# A minibinder for UDP-2,3-diacylglucosamine hydrolase

The target is UDP-2,3-diacylglucosamine hydrolase from Aromatoleum aromaticum.

Target sequence: MSALFISDLHLCEQRPVTLRAFFAFLQGPARSVQALYILGDLFEYWAGDDDATPLDNAVSDALAALAETGTSLFFLPGNRDFLLGESFARRARLRILPDPTLIDFDNEGVLLSHGDILCTDDEHYQSFRRLVRDPAWQLAFLERPLAQRKQVIEGLRFQSETAKQEKASDIMDVNAFAVETLLREHGYPTLIHGHTHRPAHHVHVVDGRSCERWVLADWHDDAPYLRWDGAGPPVALRFGAKLGT

Starting binder: SLIEEIRKEAKEKLAKARERLSKLPPKLRNKASIKEVLKYAKKYAKKLEKTDDPEKVKKIKLGFMFYLEALAPYL

In silico complex, binder last:
Amino acid sequence: MSALFISDLHLCEQRPVTLRAFFAFLQGPARSVQALYILGDLFEYWAGDDDATPLDNAVSDALAALAETGTSLFFLPGNRDFLLGESFARRARLRILPDPTLIDFDNEGVLLSHGDILCTDDEHYQSFRRLVRDPAWQLAFLERPLAQRKQVIEGLRFQSETAKQEKASDIMDVNAFAVETLLREHGYPTLIHGHTHRPAHHVHVVDGRSCERWVLADWHDDAPYLRWDGAGPPVALRFGAKLGT
Amino acid sequence: SLIEEIRKEAKEKLAKARERLSKLPPKLRNKASIKEVLKYAKKYAKKLEKTDDPEKVKKIKLGFMFYLEALAPYL
């Protein structure tokens, strides 16, 4: 089995270089594997599947075109796009996964997450996360008129961005105990996640067992991704770098 | 003063939110996620009472509004 793993693209109209990198990635490396996993924050924000912007249509069309070549598409929600739902998923021909999701990858357990659930030191964020990931909350929110939903999201984004600037000197990463608990609860798998914007390969010893954790890079002007062909280790790669070797 | 106006407005919005939340069906009203977010809104409102620095007041108000807006679908 072969797969690619990406996250934290934060696609929006204001970052056309990232959009070009994404479309090039879908026309190149993504066609060489059996599955593509998008581990959240594909979009910078999402107000609902009825927000049919040209960007959203272009992305769904490109994903559907990739699926037609035979690549299976999977998505799990991030902290920016947790309202992405089944209408978009059908248009893009992708399957929405819960966070976390355990997959069997050539007889190895691989746990997939966005990674924000592991940032348990940020108790304020975790309370917000539990609220907005509740299906009842999402149903109530999505029943509001689109214009009202956009105003709420814009307000939340402004407040969140202001809070991040205050926290620039206090870097928030995953909590070690939360990582160990998650690994133990799912049978000591390999963990792949994004969110932290701290790409790395970690090894954790949990109950005497070595468990690997791969953190995905965020996107800017090229396409960072993790490739896994099953028998060998995963490989972190970048596609479409502006500068040559 | 502007700070006292911000404090008064926050108390009024919090009281109104608590009243509207109390009218939800029991299945929603008792959700831990709602209670947690309301707790943080209350915490920010209390910080507004204790803080006189205008720049800190602006930031604390944003934190308060963040959690209050997060509850908006239920209000």
């Amino acid at each position: 089995m072969s797969a690619l793993f990406i996250s934290d693209l934060h696609l929006c109209e204001q970052r056309p270089v990232t959009l070009r990198a994404f479309f090039a990635f879908l026309q190149g490396p993504a066609r060489s594997v059996q599955a593509l996993y998008i581990l959240g924050d594909l979009f910078e924000y999402w107000a609902g599947d009825d927000d049919a912007t040209p960007l959203d249509n272009a992305v769904s069309d490109a994903l559907a075109a990739l699926a037609e070549t035979g690549t299976s598409l999977f998505f799990l929600p991030g902290n920016r796009d947790f309202l992405l739902g089944e209408s978009f998923a059908r248009r893009a021909r992708l399957r929405i996964l819960p966070d976390p999701t355990l997959i069997d990858f050539d007889n190895e357990g691989v746990l997939l997450s966005h990674g924000d659930i592991l940032c348990t030191d940020d108790e304020h964020y975790q309370s917000f996360r539990r609220l907005v990931r509740d299906p009842a909350w999402q149903l109530a929110f999505l029943e509001r008129p689109l214009a009202q939903r956009k105003q709420v999201i814009e307000g939340l984004r402004f407040q969140s961005e202001t809070a991040k600037q205050e926290k620039a000197s206090d870097i928030m990463d995953v909590n070690a105990f939360a990582v160990e608990t998650l690994l133990r609860e799912h049978g000591y798998p390999t963990l792949i996640h994004g969110h932290t914007h701290r790409p790395a390969h970690h090894v954790h010893v949990v109950d005497g067992r070595s468990c690997e954790r791969w953190v995905l890079a965020d996107w800017h002007d090229d396409a960072p991704y993790l490739r896994w062909d099953g028998a060998g280790p995963p490989v972190a790669l970048r596609f479409g770098a502006k500068l040559g070797t | 003063s502007l700070i006292e106006e911000i404090r008064k407005e926050a108390k009024e919005k919090l009281a109104k939110a608590r009243e509207r939340l109390s009218k939800l069906p029991p299945k929603l009203r008792n959700k831990a996620s709602i209670k947690e977010v309301l707790k943080y809104a209350k915490k920010y409102a209390k910080k507004l009472e204790k803080t006189d620095d205008p720049e800190k007041v602006k930031k604390i108000k944003l934190g308060f509004m963040f959690y209050l807006e997060a509850l908006a679908p239920y209000l």

None of these binders has been made or assayed; all structures and binding effects are predictions.

## Trial 1: V37W/P73W/Y74Q

With V37W/P73W/Y74Q, the binder is predicted to bind far more weakly than the starting design, which remains the baseline. Originally, binder Val37 in helix 3 meets target Leu131, while Pro73 and Tyr74 in helix 4 cover the patch around target Trp137. The variant finds no reliable pose, perhaps because two tryptophans crowd the interface while glutamine removes an aromatic ring.

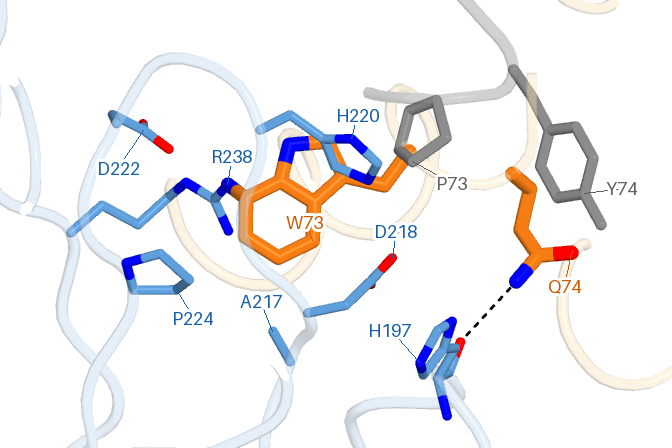
P73W/Y74Q, with the old binder overlaid on the new pose, old side chains gray, new ones orange and target residues including His197, Asp218 and His220 blue. Throughout, dashed lines are the polar contacts of just the one model drawn; the text follows the consensus of the predictions, so the two can differ.

## Trial 2: Y40F/L62T

The Y40F/L62T swaps severely compromise predicted affinity and are dropped. Binder Phe40 keeps the tyrosine's packing against target His124 and Ser127 and adds Glu123. Binder Thr62 keeps target Thr162 and adds Gln159. Elsewhere, binder Ser33 loses target Arg130 and binder Tyr74 loses target Ala136, but these modest shifts hardly explain so large a decline.

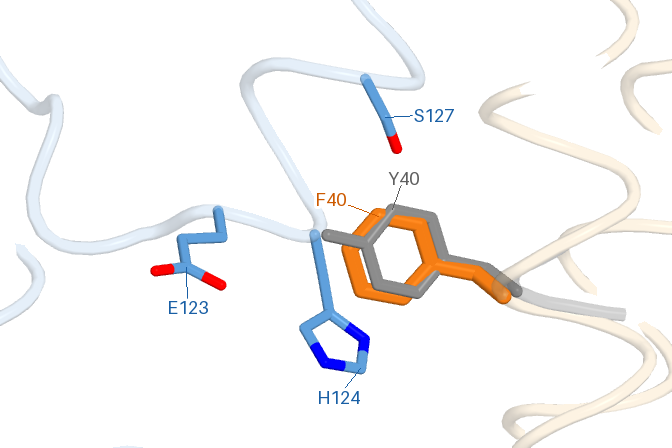
Y40F with target Glu123, His124 and Ser127.

## Trial 3: E36T/M65E/F66S

The E36T/M65E/F66S variant shows greatly reduced binding in the model and is discarded. In the baseline, binder Glu36 forms a salt bridge with target Arg130, and binder Phe66 rests against target Phe128, Leu156 and Gln159; binder Met65 only grazes that glutamine. No dependable pose remains, plausibly because a charge pair and a hydrophobic anchor disappear together.

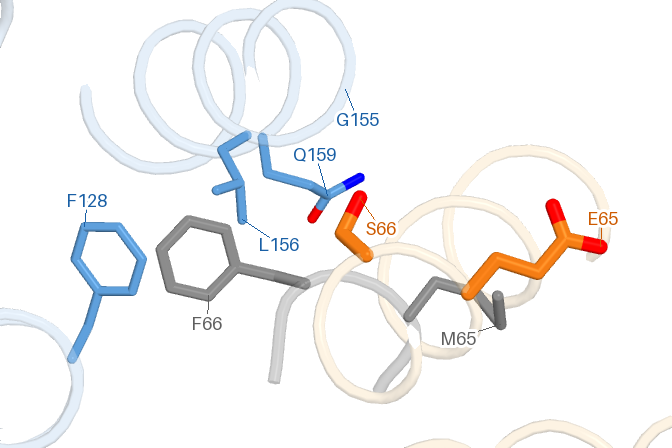
M65E/F66S with target Phe128, Leu156 and Gln159.

## Trial 4: E69I/L71Y/Y74F

With E69I/L71Y/Y74F, the binder is expected to bind much more weakly, so the baseline stands. Before the swaps, binder Glu69 skims target Val152, Leu156 and Gln159, binder Leu71 meets target Leu131, and binder Tyr74 hydrogen-bonds to the backbone of target Trp137. Afterwards the placement is uncertain. Phenylalanine lacks the hydroxyl for that bond, and tyrosine may be too bulky at 71.

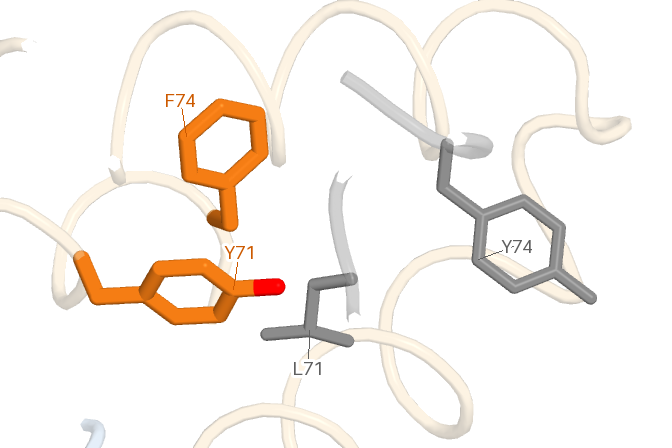
L71Y/Y74F, with the old binder overlaid on the new pose and no target residue near enough to draw.

## Trial 5: Y40D/F66A/E69K

The Y40D/F66A/E69K swaps sharply lower computed affinity and are not kept. They remove the binder rings facing target His124 and Phe128, and reverse a charge beside target Val152 and Leu156. The model cannot place this variant with confidence. Lost aromatic packing is a likely contributor, though no swap is isolated.

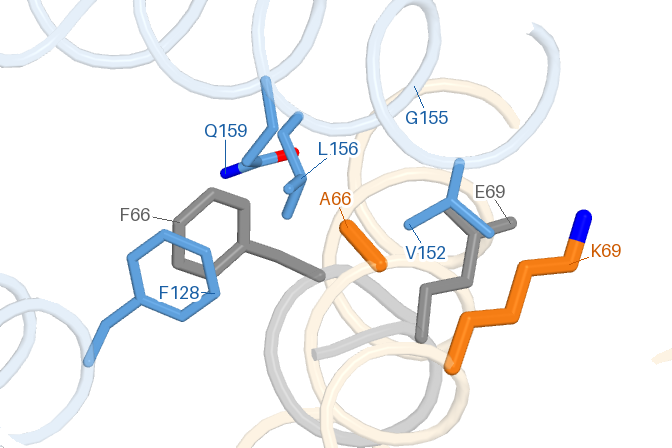
F66A/E69K with target Phe128, Val152, Leu156 and Gln159.

## Trial 6: K31N/P73A

The K31N/P73A variant shows much poorer predicted binding and is set aside. Lys31, in a binder loop, normally pairs with target Asp134, while binder Pro73 nestles against target Trp137, Ala140 and Phe141. Neutral asparagine cannot form a salt bridge, and alanine offers the aromatic rings less surface. Either change could explain why no convincing pose emerges.

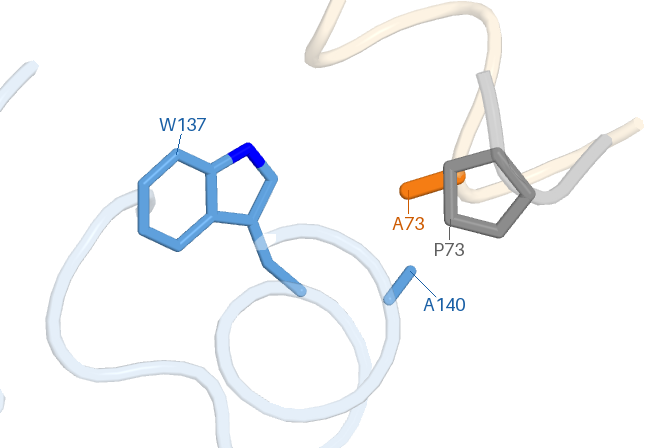
P73A with target Trp137 and Ala140, the old binder overlaid on the new pose.

## Trial 7: L2I/A72S

With L2I/A72S, the binder is predicted to bind more strongly and becomes the baseline. Binder position 2, in helix 1, has no lasting target contact with either side chain. Binder Ala72 makes a backbone hydrogen bond to target Arg144, whereas Ser72 only brushes target Arg144 and Val152. The contacts do not explain the gain.

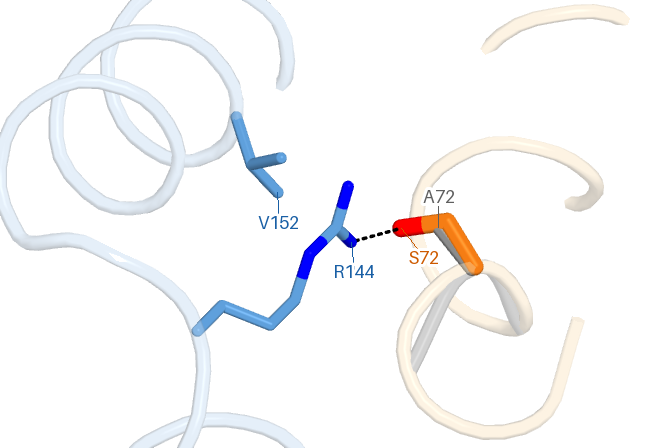
A72S with target Arg144 and Val152.

## Trial 8: Y40F/L62T/Y67H

The Y40F/L62T/Y67H swaps slightly boost predicted affinity and carry forward. Binder Phe40 again adds target Glu123, and binder position 62 shifts from target Phe158 and Gln159 to Gln159 and Thr162. Binder His67 retains packing and a hydrogen bond with target His124, but loses the tyrosine's bond to its backbone. Since Y40F/L62T fares badly in trial 2, its effect seems to depend on His67, the L2I/A72S background, or both.

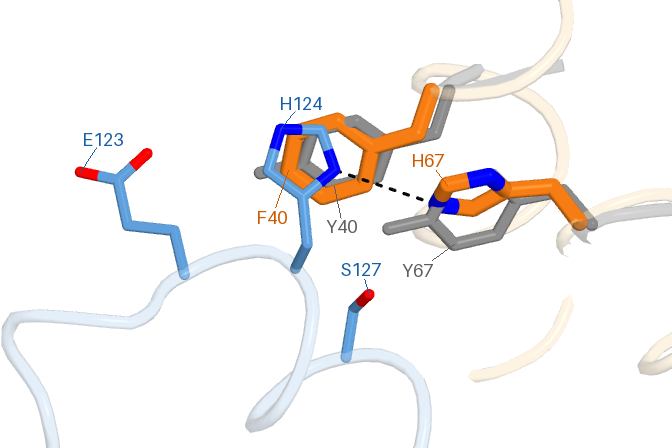
Y40F/Y67H with target Glu123, His124 and Ser127.

## Trial 9: V37A/Y44E/G63L

The V37A/Y44E/G63L variant shows improved binding in the model and becomes the baseline. On binder helix 3, Ala37 loosens contact with target Ser127 and Leu131, as Glu44 does with target His124. On helix 4, Leu63 reaches target His124 and Ala163, where glycine has no stable contact. This added nonpolar surface may outweigh the packing surrendered, but the swaps are not tested separately.

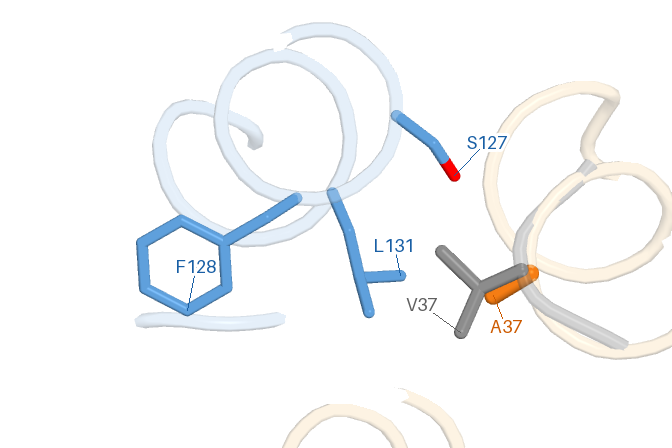
V37A with target Ser127, Phe128 and Leu131.

## Trial 10: E36Y/H67Y/A70I

With E36Y/H67Y/A70I, the binder is expected to bind far more weakly and is rejected. Binder position 36 loses the charge that pairs with target Arg130, and 67 regains a larger ring beside target His124. Binder Ala70 lies against target Phe128, its backbone bonded to target Trp137, so isoleucine may not fit. No reliable pose is found.

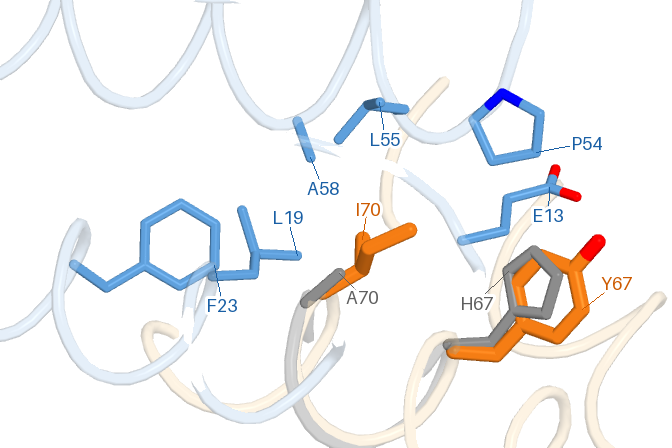
H67Y/A70I with target Leu19, Phe23 and Pro54, the old binder overlaid on the new pose.

## Trial 11: A37L/Y74W

The A37L/Y74W swaps greatly weaken computed affinity and are dropped. Binder Leu37 restores packing with target Ser127 and Leu131. Binder Trp74 adds target Ala140 but forfeits the hydrogen bond to the backbone of target Trp137. Binder Lys31, Glu36 and Glu69 also lose packing, suggesting that the larger side chains disturb the wider fit.

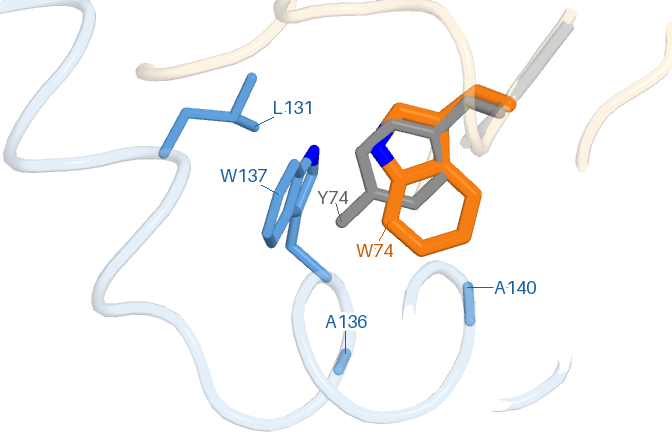
Y74W with target Leu131, Ala136, Trp137 and Ala140.

## Trial 12: E36Q/K58N/A70I

The E36Q/K58N/A70I variant shows far weaker predicted binding, leaving the baseline unchanged. The binder adopts a different pose: its residue 70 leaves target Phe128 and Trp137 for Pro54 and Ala58. Binder Gln36 lacks the salt bridge to target Arg130, and binder Asn58 loses a glancing contact with target Thr162. As in trial 10, lost charge at 36 and added bulk at 70 may disfavor the original site.

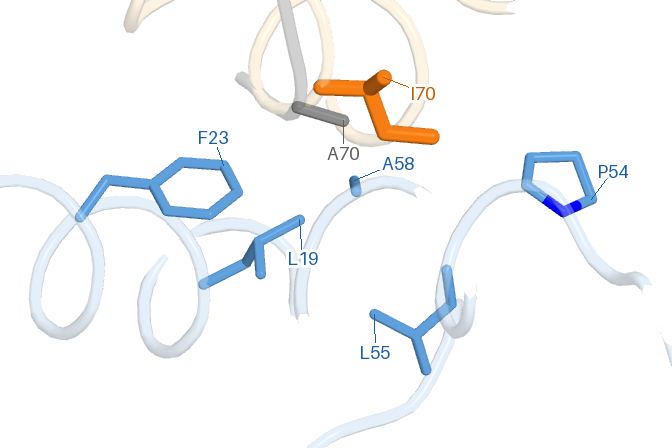
A70I with target Phe23, Pro54 and Ala58, the old binder overlaid on the new pose.

## Trial 13: S33Y/F40H/E44S

With S33Y/F40H/E44S, the binder is modelled as binding much more weakly and is discarded. In the baseline, binder Ser33 fits against target Arg130 and Leu131, and binder Phe40 covers target Glu123, His124 and Ser127, while binder Glu44 is peripheral. The variant's placement is unresolved. Tyrosine may crowd position 33, and the more polar histidine may pack less well at 40.

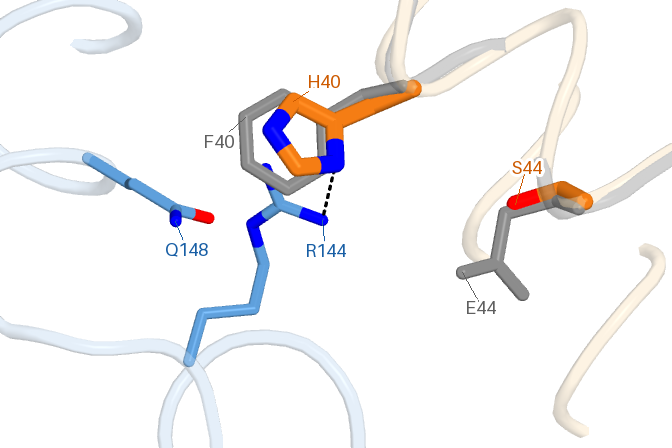
F40H/E44S with target Arg144 and Gln148, the old binder overlaid on the new pose.

## Trial 14: H67Y/S72A

The H67Y/S72A swaps severely compromise predicted affinity and are not retained. In the baseline, binder His67 hydrogen-bonds to target His124, and the backbone of binder Ser72 now bonds to target Arg144. Restoring the starting residues leaves no trustworthy pose, although both fit the starting complex. Context probably matters: Tyr67 might now compete for space with binder Leu63, one helical turn away.

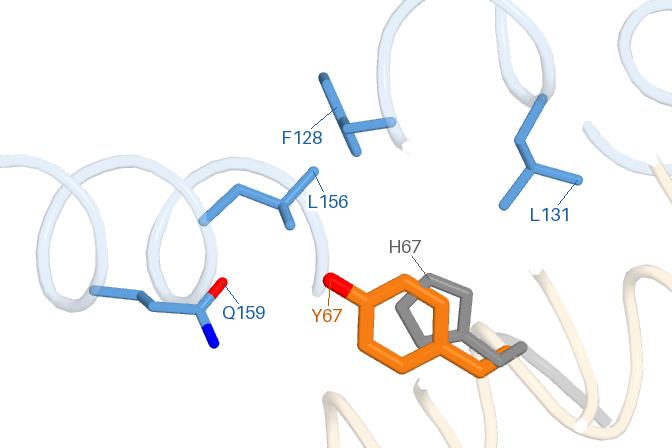
H67Y with target Phe128, Leu131 and Leu156, the old binder overlaid on the new pose.

## Trial 15: E36Q/K59L/H67S

The E36Q/K59L/H67S variant shows greatly reduced computed binding and is dropped. Binder Lys59, initially paired with target Glu166, has no persistent contact in this baseline. The lack of a credible pose therefore more likely reflects neutralizing binder Glu36 opposite target Arg130, removing the binder ring beside target His124, or both.

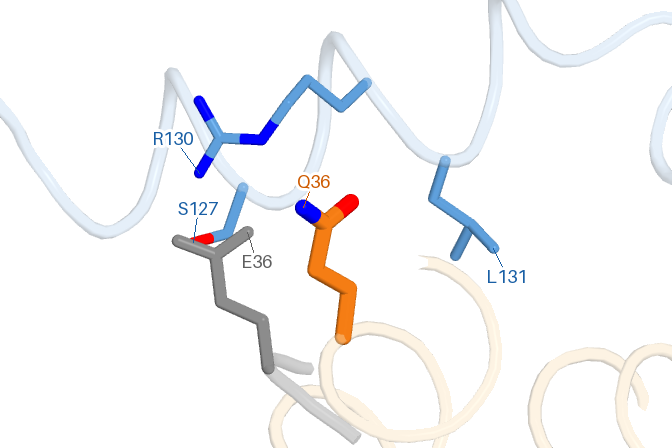
E36Q with target Ser127, Arg130 and Leu131.

## What the target wants from a binder

The best design comes from trial 9 and carries L2I/V37A/Y40F/Y44E/L62T/G63L/Y67H/A72S. It has a confidently modelled interface and is predicted to bind far more strongly than the start.

Final binder: SIIEEIRKEAKEKLAKARERLSKLPPKLRNKASIKEALKFAKKEAKKLEKTDDPEKVKKIKTLFMFHLEALSPYL

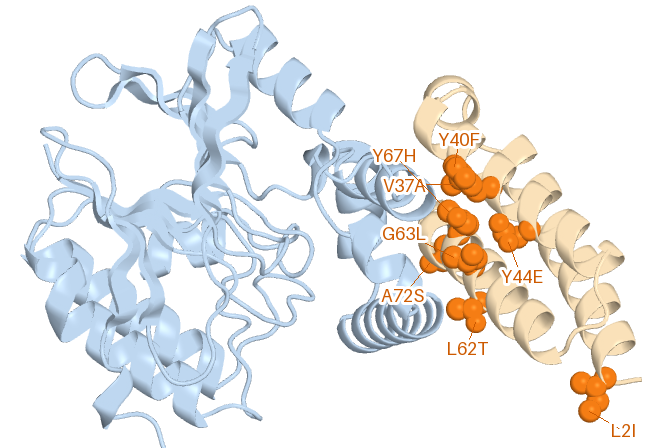
The final complex, with the target pale blue, the binder pale orange and changed side chains as orange spheres.

The predictions favor a largely nonpolar face on binder helix 4: aromatic Phe66 and small Ala70 against target Phe128, aliphatic Leu71 against target Leu131, and Pro73 and hydrogen-bonding Tyr74 at target Trp137. Around target His124, they favor binder Phe40, Leu63 and His67, combining hydrophobic packing with a hydrogen bond. Binder Lys31 and Glu36 supply charges complementary to target Asp134 and Arg130, while small side chains at binder positions 33, 37, 62 and 72 complete the fit.

The predictions disfavor neutralizing those charges, removing the rings at binder positions 40, 66 or 67, replacing Pro73 or Tyr74, and adding bulk at 33, 37, 70 or 71. Because every trial combines swaps, these preferences are inferences that may depend on the surrounding sequence.